# Point mutations in a minibinder against a bacterial ribbon-helix-helix protein

Target, a bacterial ribbon-helix-helix domain-containing protein: MRDRRSVVRVQTGVRMEKRILQVLKALANSLDLTLGDLLEGIVLHAFEGKAPFSPGTLEKIRTLRQVYDLDLEAADSHQLTEPPAGPSRRRASRKTNARHR

Starting minibinder, 81 residues: SYMERLVRRFRGKGSVEERAPSGFFIFVFFDPETGLYNILALDSSKKPKVSLKFKTEDELREFFRDNGLSDLFERFLRARQ

Predicted structure:
Amino acid sequence: MRDRRSVVRVQTGVRMEKRILQVLKALANSLDLTLGDLLEGIVLHAFEGKAPFSPGTLEKIRTLRQVYDLDLEAADSHQLTEPPAGPSRRRASRKTNARHR
Amino acid sequence: SYMERLVRRFRGKGSVEERAPSGFFIFVFFDPETGLYNILALDSSKKPKVSLKFKTEDELREFFRDNGLSDLFERFLRARQ
């Protein structure tokens, strides 16, 4: 017998690679889930050492990865960096007279 | 397939389609029976793989912006008028 369970949910923020998040949001939409429902399912499966997705859902994920150009793989985990912030306004304030210097 | 029938049903009836540089296709339509905006993502062989549904035009606009397809979104709006 399937019963709904009452739970307490909280909100938190994360920083995530842009394309990963785009694929997650689109996948949730395609499966008629909220992003939170999708993530909870993924996490619970992972906690139990279980694969979270059917072969059919993995095929959808492959297509969505193409839509968003998500070419990162599991092996890239913990190997990701962010580019430096935009151009700095803290360029040396000294005037450069190349001939002087 | 059911998604293939949706493409046939809505082609030329307020829908738009475009091939992205990566080779997949996007087919966009509004379904008056559900009241939802629909996007079908098709593979390079035009086989539909993913169906996305949006309740509002703003949600649809965000999808197109995120994919660099704002011109396609504007074409869709004009096609519906």
């Amino acid at each position: 017998m399937r019963d709904r369970r009452s739970v307490v949910r909280v909100q938190t923020g994360v920083r995530m690679e842009k394309r990963i998040l785009q694929v997650l949001k689109a996948l949730a939409n395609s499966l008629d889930l909220t992003l939170g429902d999708l993530l909870e399912g993924i996490v619970l499966h992972a906690f139990e050492g279980k694969a979270p997705f059917s072969p059919g859902t993995l095929e959808k994920i492959r297509t969505l990865r193409q839509v968003y150009d998500l070419d990162l793989e599991a092996a890239d985990s913990h190997q990701l960096t962010e580019p430096p912030a935009g151009p700095s306004r803290r360029r040396a304030s000294r005037k450069t007279n190349a001939r002087h210097r | 397939s059911y998604m293939e029938r949706l493409v046939r049903r809505f082609r030329g009836k307020g829908s738009v389609e475009e091939r992205a540089p990566s080779g997949f296709f996007i087919f966009v339509f509004f379904d008056p029976e559900t009241g939802l905006y629909n996007i079908l993502a098709l593979d390079s062989s035009k086989k539909p793989k993913v169906s996305l549904k949006f309740k509002t035009e703003d949600e649809l606009r965000e999808f197109f912006r995120d994919n660099g397809l704002s011109d396609l979104f504007e074409r869709f709006l004009r096609a519906r008028q």

The site was a helical surface of the target, comprising Gln22, Lys25, Ala26, Asn29 and Ser30 together with Lys60, Thr63, Leu64, Gln66, Val67 and Tyr68. All structures and binding outcomes here were computed, and none was measured.

Each design carried one mutation and was compared with the template, the best design up to that point. The first template was the starting minibinder, which could not be placed confidently on the target. Below, residues belong to the binder unless assigned to the target.

## 1. Position 41

The first design had serine in place of Ala41, a strand 3 residue whose contacts were unknown. Modeling suggested that this loosened binding. The pose remained uncertain, but a small polar side chain may have suited the position poorly.

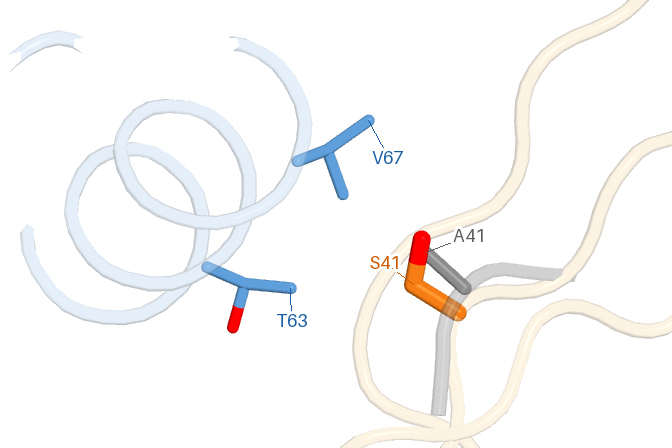
Serine (orange) in place of Ala41 (gray), with target Thr63 and Val67 (blue). Throughout, dashed lines are the polar contacts of just the one model drawn; a bond that most other predictions lack is treated as absent in the text.

## 2. Position 52

Methionine was tried in place of Leu52, on strand 4, where no contacts could be assigned. Predicted affinity was roughly maintained, and leucine was kept. No reliable pose emerged, although similar size and hydrophobicity could explain the tolerance.

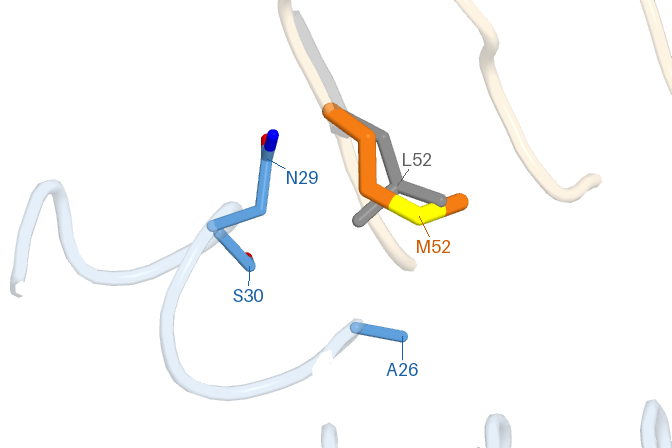
Methionine in place of Leu52, with target Ala26, Asn29 and Ser30.

## 3. Position 49

Glutamate in place of Lys49 reversed the charge of a strand 4 residue with no established partners. In the computational screen, it was predicted to weaken binding. Without a dependable pose, no contact could account for this.

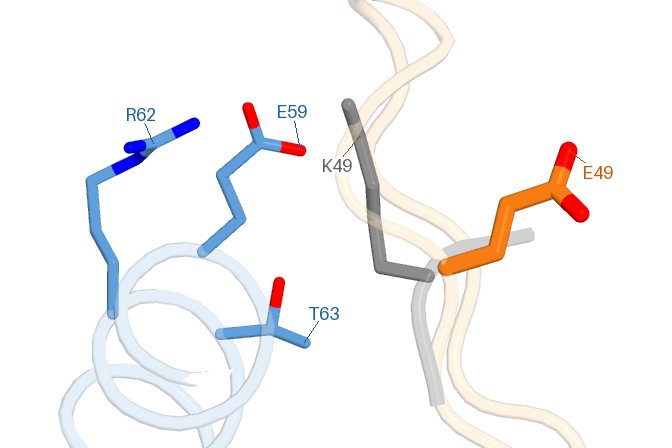
Glutamate in place of Lys49, with target Glu59, Arg62 and Thr63.

## 4. Position 49

Serine in place of Lys49 shortened the same side chain and removed its charge. Computed binding strength seemed lower than for the template. Placement was still uncertain, and either length or charge might have mattered.

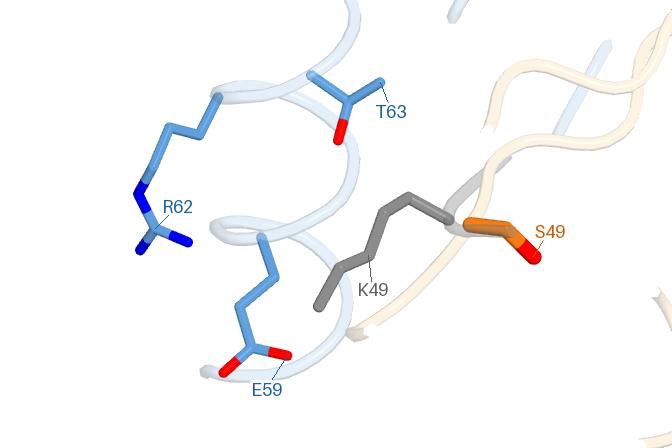
Serine in place of Lys49, with target Glu59, Arg62 and Thr63.

## 5. Position 49

Tryptophan in place of Lys49 introduced a broad aromatic ring. With this mutation, predicted binding suffered. The pose was again unresolved, but hydrophobic bulk alone appeared to be no substitute for lysine.

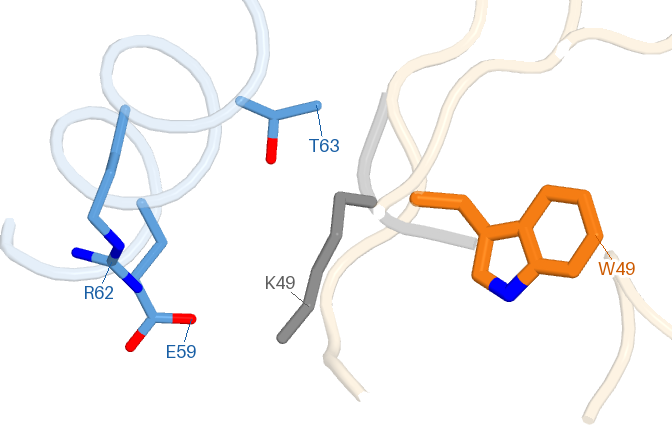
Tryptophan in place of Lys49, with target Glu59, Arg62 and Thr63.

## 6. Position 49

Methionine in place of Lys49 offered similar length without charge. The modeled outcome was a complex of about the same stability, still uncertainly arranged, and lysine stayed. Together, these variants hinted that a long, flexible, largely aliphatic chain mattered more than positive charge.

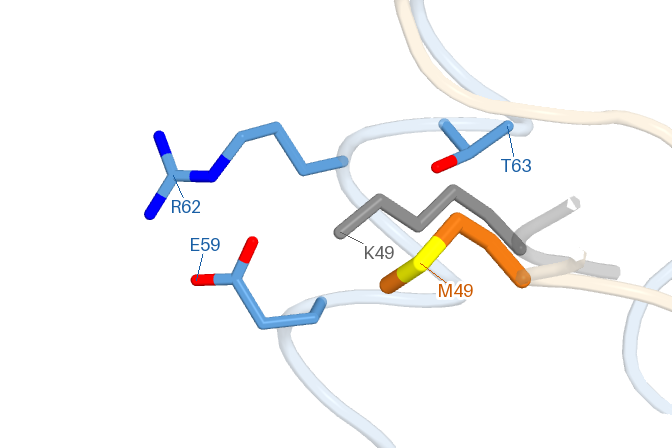
Methionine in place of Lys49, with target Glu59, Arg62 and Thr63.

## 7. Position 51

This design had glutamine in place of Ser51, another strand 4 residue with undefined contacts. The modeled complex suggested far tighter binding, and the design became the template. The binder now adopted a confident pose, with a backbone hydrogen bond between Gln51 and target Ser30. That bond needed no particular side chain, so it did not explain glutamine's advantage.

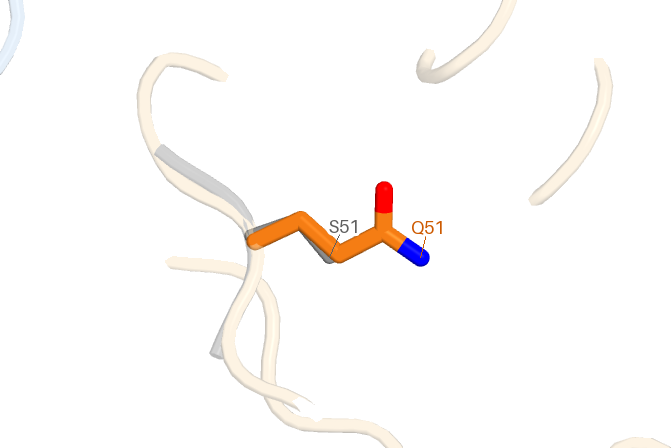
Glutamine in place of Ser51, with no target residue close enough to draw.

## 8. Position 51

Alanine was tried in place of Gln51, whose backbone bonded to target Ser30. Predicted affinity held about steady, and glutamine was retained. The bond persisted, suggesting that the earlier gain owed more to removing serine than to adding an amide.

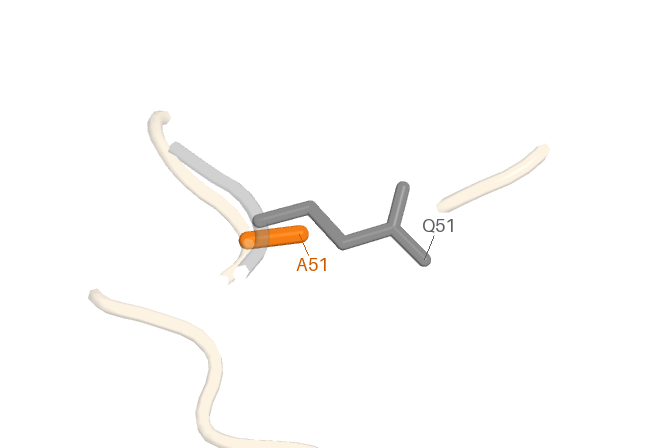
Alanine in place of Gln51, with no target residue close enough to draw.

## 9. Position 41

Tyrosine was put in place of Ala41, which had no persistent contact with the target. The screen predicted stronger binding, and the mutation was carried forward. Tyr41 rested against target Leu64 and Val67 and hydrogen-bonded to target Tyr68, while binder Asn67 moved its hydrogen bond from target Tyr68 to target Gln22. The ring probably covered a hydrophobic patch that neither alanine nor serine could reach.

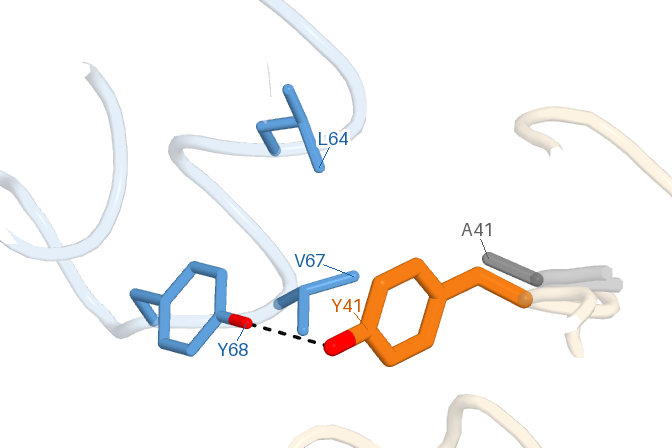
Tyrosine in place of Ala41, with target Leu64, Val67 and Tyr68.

## 10. Position 50

Histidine stood in place of Val50, which had nestled against target Lys60, Thr63 and Leu64. Computed binding strength seemed level with the template, so valine stayed. His50 touched target Ser30, Lys60 and Leu64 and hydrogen-bonded to that serine, and binder Ser22 bonded to the backbone of target Val67. These gains may have been offset as Lys49 lost its packing with target Thr63, and Leu52 with target Ser30.

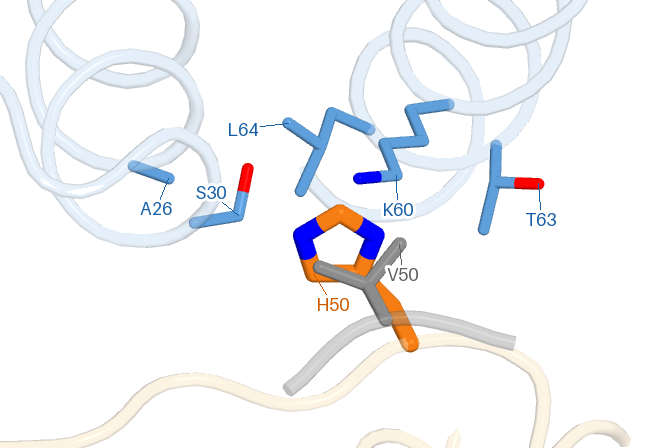
Histidine in place of Val50, with target Ala26, Ser30, Lys60, Thr63 and Leu64.

## 11. Position 67

Aspartate in place of Asn67 added charge to a helix 2 residue that had hydrogen-bonded to target Gln22. Here predicted binding improved, giving a new template. Asp67 lay against target Tyr68 and hydrogen-bonded to it, while neighboring Asp66 gained a salt bridge with target Lys25. The carboxylate plausibly made a better acceptor for the tyrosine hydroxyl and helped position the helix.

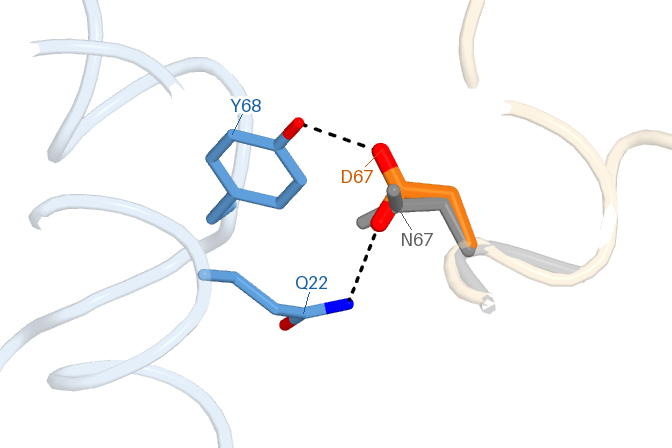
Aspartate in place of Asn67, with target Gln22 and Tyr68.

## 12. Position 52

Phenylalanine was tried in place of Leu52, which had contacted target Ala26, Asn29 and Ser30. The computed outcome was a greatly destabilized complex. Phe52 reached target Leu64 instead of target Ser30, Tyr41 lost its packing with target Leu64 and its bond to target Tyr68, and Val50 parted from target Lys60. Unlike flexible methionine, tolerated in the starting design, the rigid ring probably crowded its neighbors.

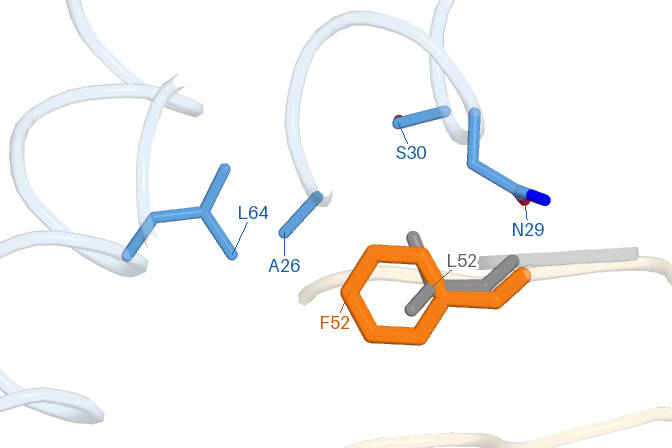
Phenylalanine in place of Leu52, with target Ala26, Asn29, Ser30 and Leu64.

## 13. Position 41

Leucine in place of Tyr41 removed the side chain that had engaged target Leu64, Val67 and Tyr68. The modeled complex pointed to looser binding. Leu41 only grazed target Leu64 and Val67, and the bridge from Asp66 to target Lys25 disappeared. Hydrophobicity was apparently insufficient without tyrosine's reach or hydroxyl.

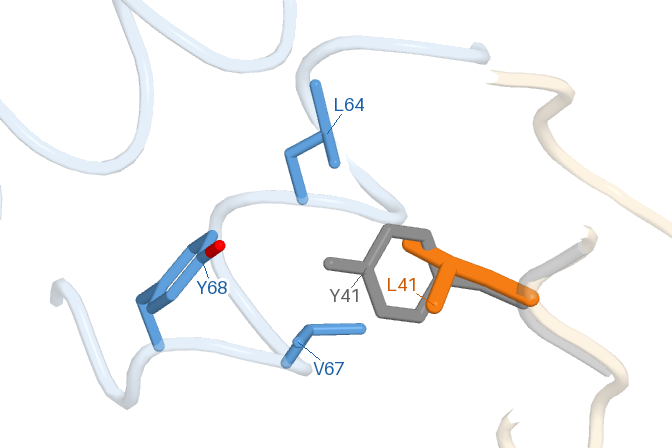
Leucine in place of Tyr41, with target Leu64, Val67 and Tyr68.

## 14. Position 54

Alanine was put in place of Phe54, a strand 4 residue that had leaned on target Asn29. Predicted affinity worsened sharply. The binder could no longer be placed reliably, suggesting that the ring had supported the interface, the binder's own fold, or both.

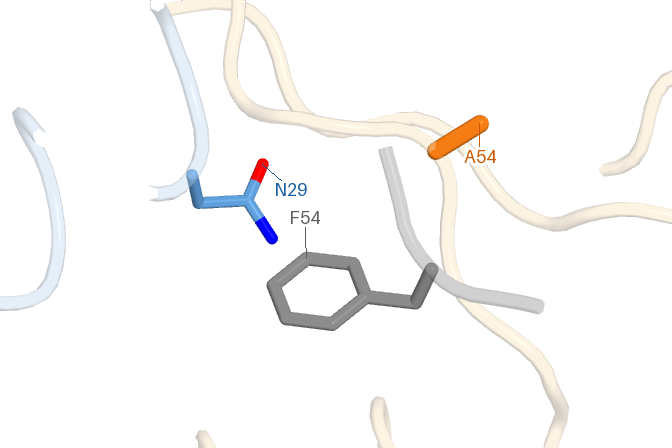
Alanine in place of Phe54, laid onto the template's pose, with target Asn29.

## 15. Position 54

Threonine in place of Phe54 exchanged the ring beside target Asn29 for a small branched group. The screen predicted weaker binding. Thr54 made no lasting target contact, and the links from Tyr41 to target Tyr68 and from Asp66 to target Lys25 broke, although Lys49 gained a salt bridge with target Glu59. Threonine's preference for strands may explain why it cost less than alanine.

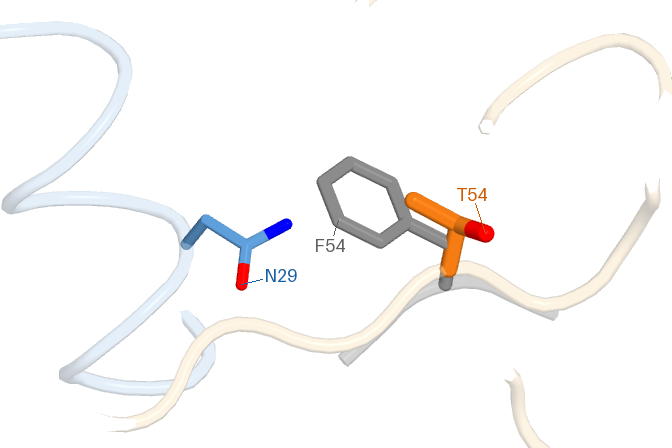
Threonine in place of Phe54, with target Asn29.

## 16. Position 51

This design had tyrosine in place of Gln51, which only brushed target Ser30 in this template. Computed binding strength appeared about level, and glutamine remained. Tyr51 made equally slight contact. Ser22 shifted from target Val67 to target Gln66, bonding to its backbone, and Ile26 met target Val67. Position 51 probably tolerated glutamine, alanine and tyrosine because its side chain lay outside the interface, though serine's disadvantage remained unexplained.

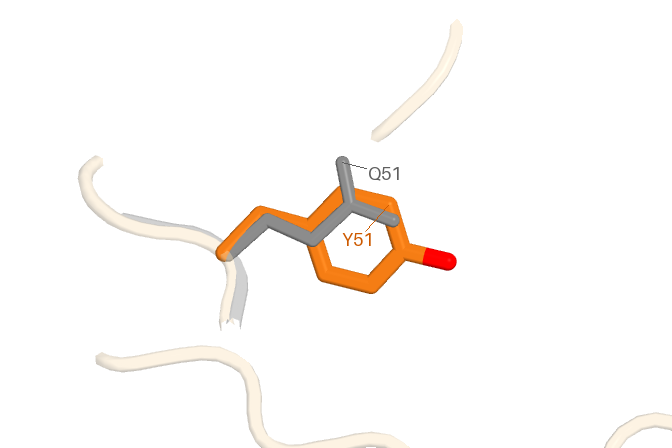
Tyrosine in place of Gln51, with no target residue close enough to draw.

## 17. Position 20

Leucine was tried in place of Ala20, a strand 1 residue without consistent target contact. In this case predicted binding improved, and the design became the template. Leu20 made only glancing contact with target Val67. It may have extended the hydrophobic surface or steadied the sheet, but that contact alone hardly explained the gain.

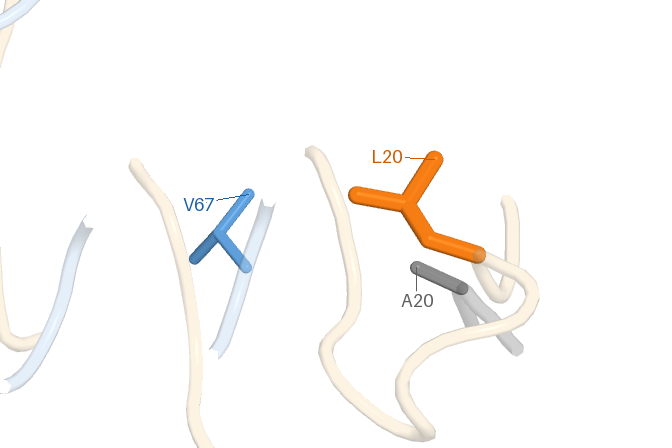
Leucine in place of Ala20, with target Val67.

## 18. Position 24

Tryptophan in place of Phe24 enlarged a strand 2 ring that had covered target Thr63, Gln66 and Val67. The predicted outcome was essentially unchanged stability, and phenylalanine was kept. Trp24 covered the same residues. Tyr41 gained packing with target Tyr68, and Phe63 with target Ala26, while Asp67 lost a hydrogen bond to target Gln22 and its packing with target Tyr68. These changes may have balanced out.

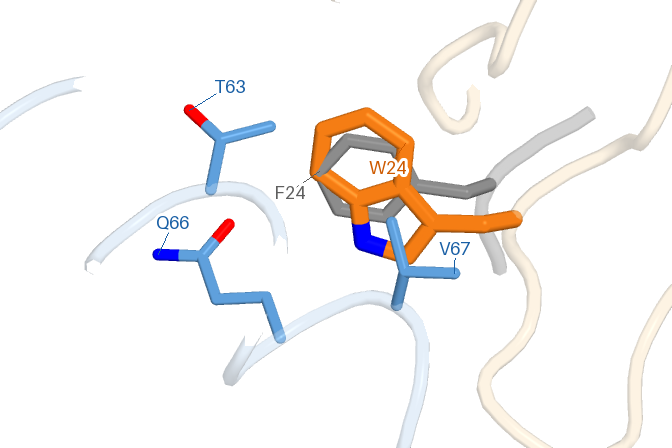
Tryptophan in place of Phe24, with target Thr63, Gln66 and Val67.

## The final design and the target's preferences

The best overall was design 17: SYMERLVRRFRGKGSVEERLPSGFFIFVFFDPETGLYNILYLDSSKKPKVQLKFKTEDELREFFRDDGLSDLFERFLRARQ

It combined leucine in place of Ala20, tyrosine in place of Ala41, glutamine in place of Ser51 and aspartate in place of Asn67, and was predicted to bind far better than the start, with a confident interface.

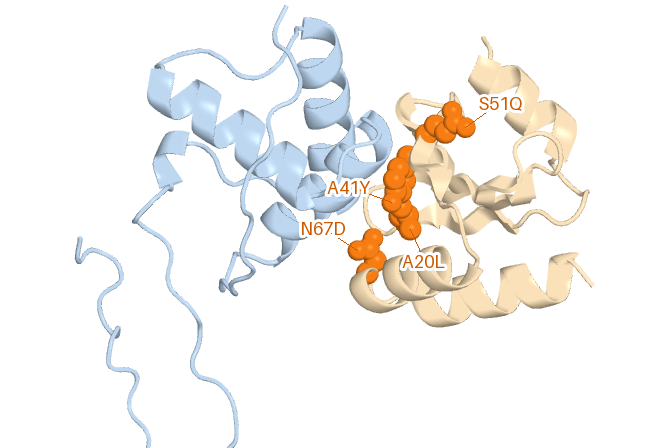
The final complex, with the target pale blue, the binder pale orange and side chains differing from the start as orange spheres.

The predictions favored a binder that laid hydrophobic strand residues across the target's helices. Position 41 did best with tyrosine, which spanned target Leu64 and Val67 and bonded to target Tyr68. Either aromatic residue tried at position 24 covered target Thr63, Gln66 and Val67, and leucine was preferred to alanine at position 20.

Along strand 4, the models favored lysine or methionine at 49, valine or histidine at 50 against target Lys60 and Leu64, a leucine-sized chain at 52, and phenylalanine at 54. Target Asn29 was held by Leu52, Phe54 and a backbone hydrogen bond from Lys53. On helix 2, acidic side chains suited the polar edge of the site, with Asp66 pairing with target Lys25, and Asp67 with target Gln22 and Tyr68.

The predictions disfavored serine at 51, small residues or leucine at 41, and glutamate, serine or tryptophan at 49. They also argued strongly against enlarging position 52 to phenylalanine or stripping the ring from position 54.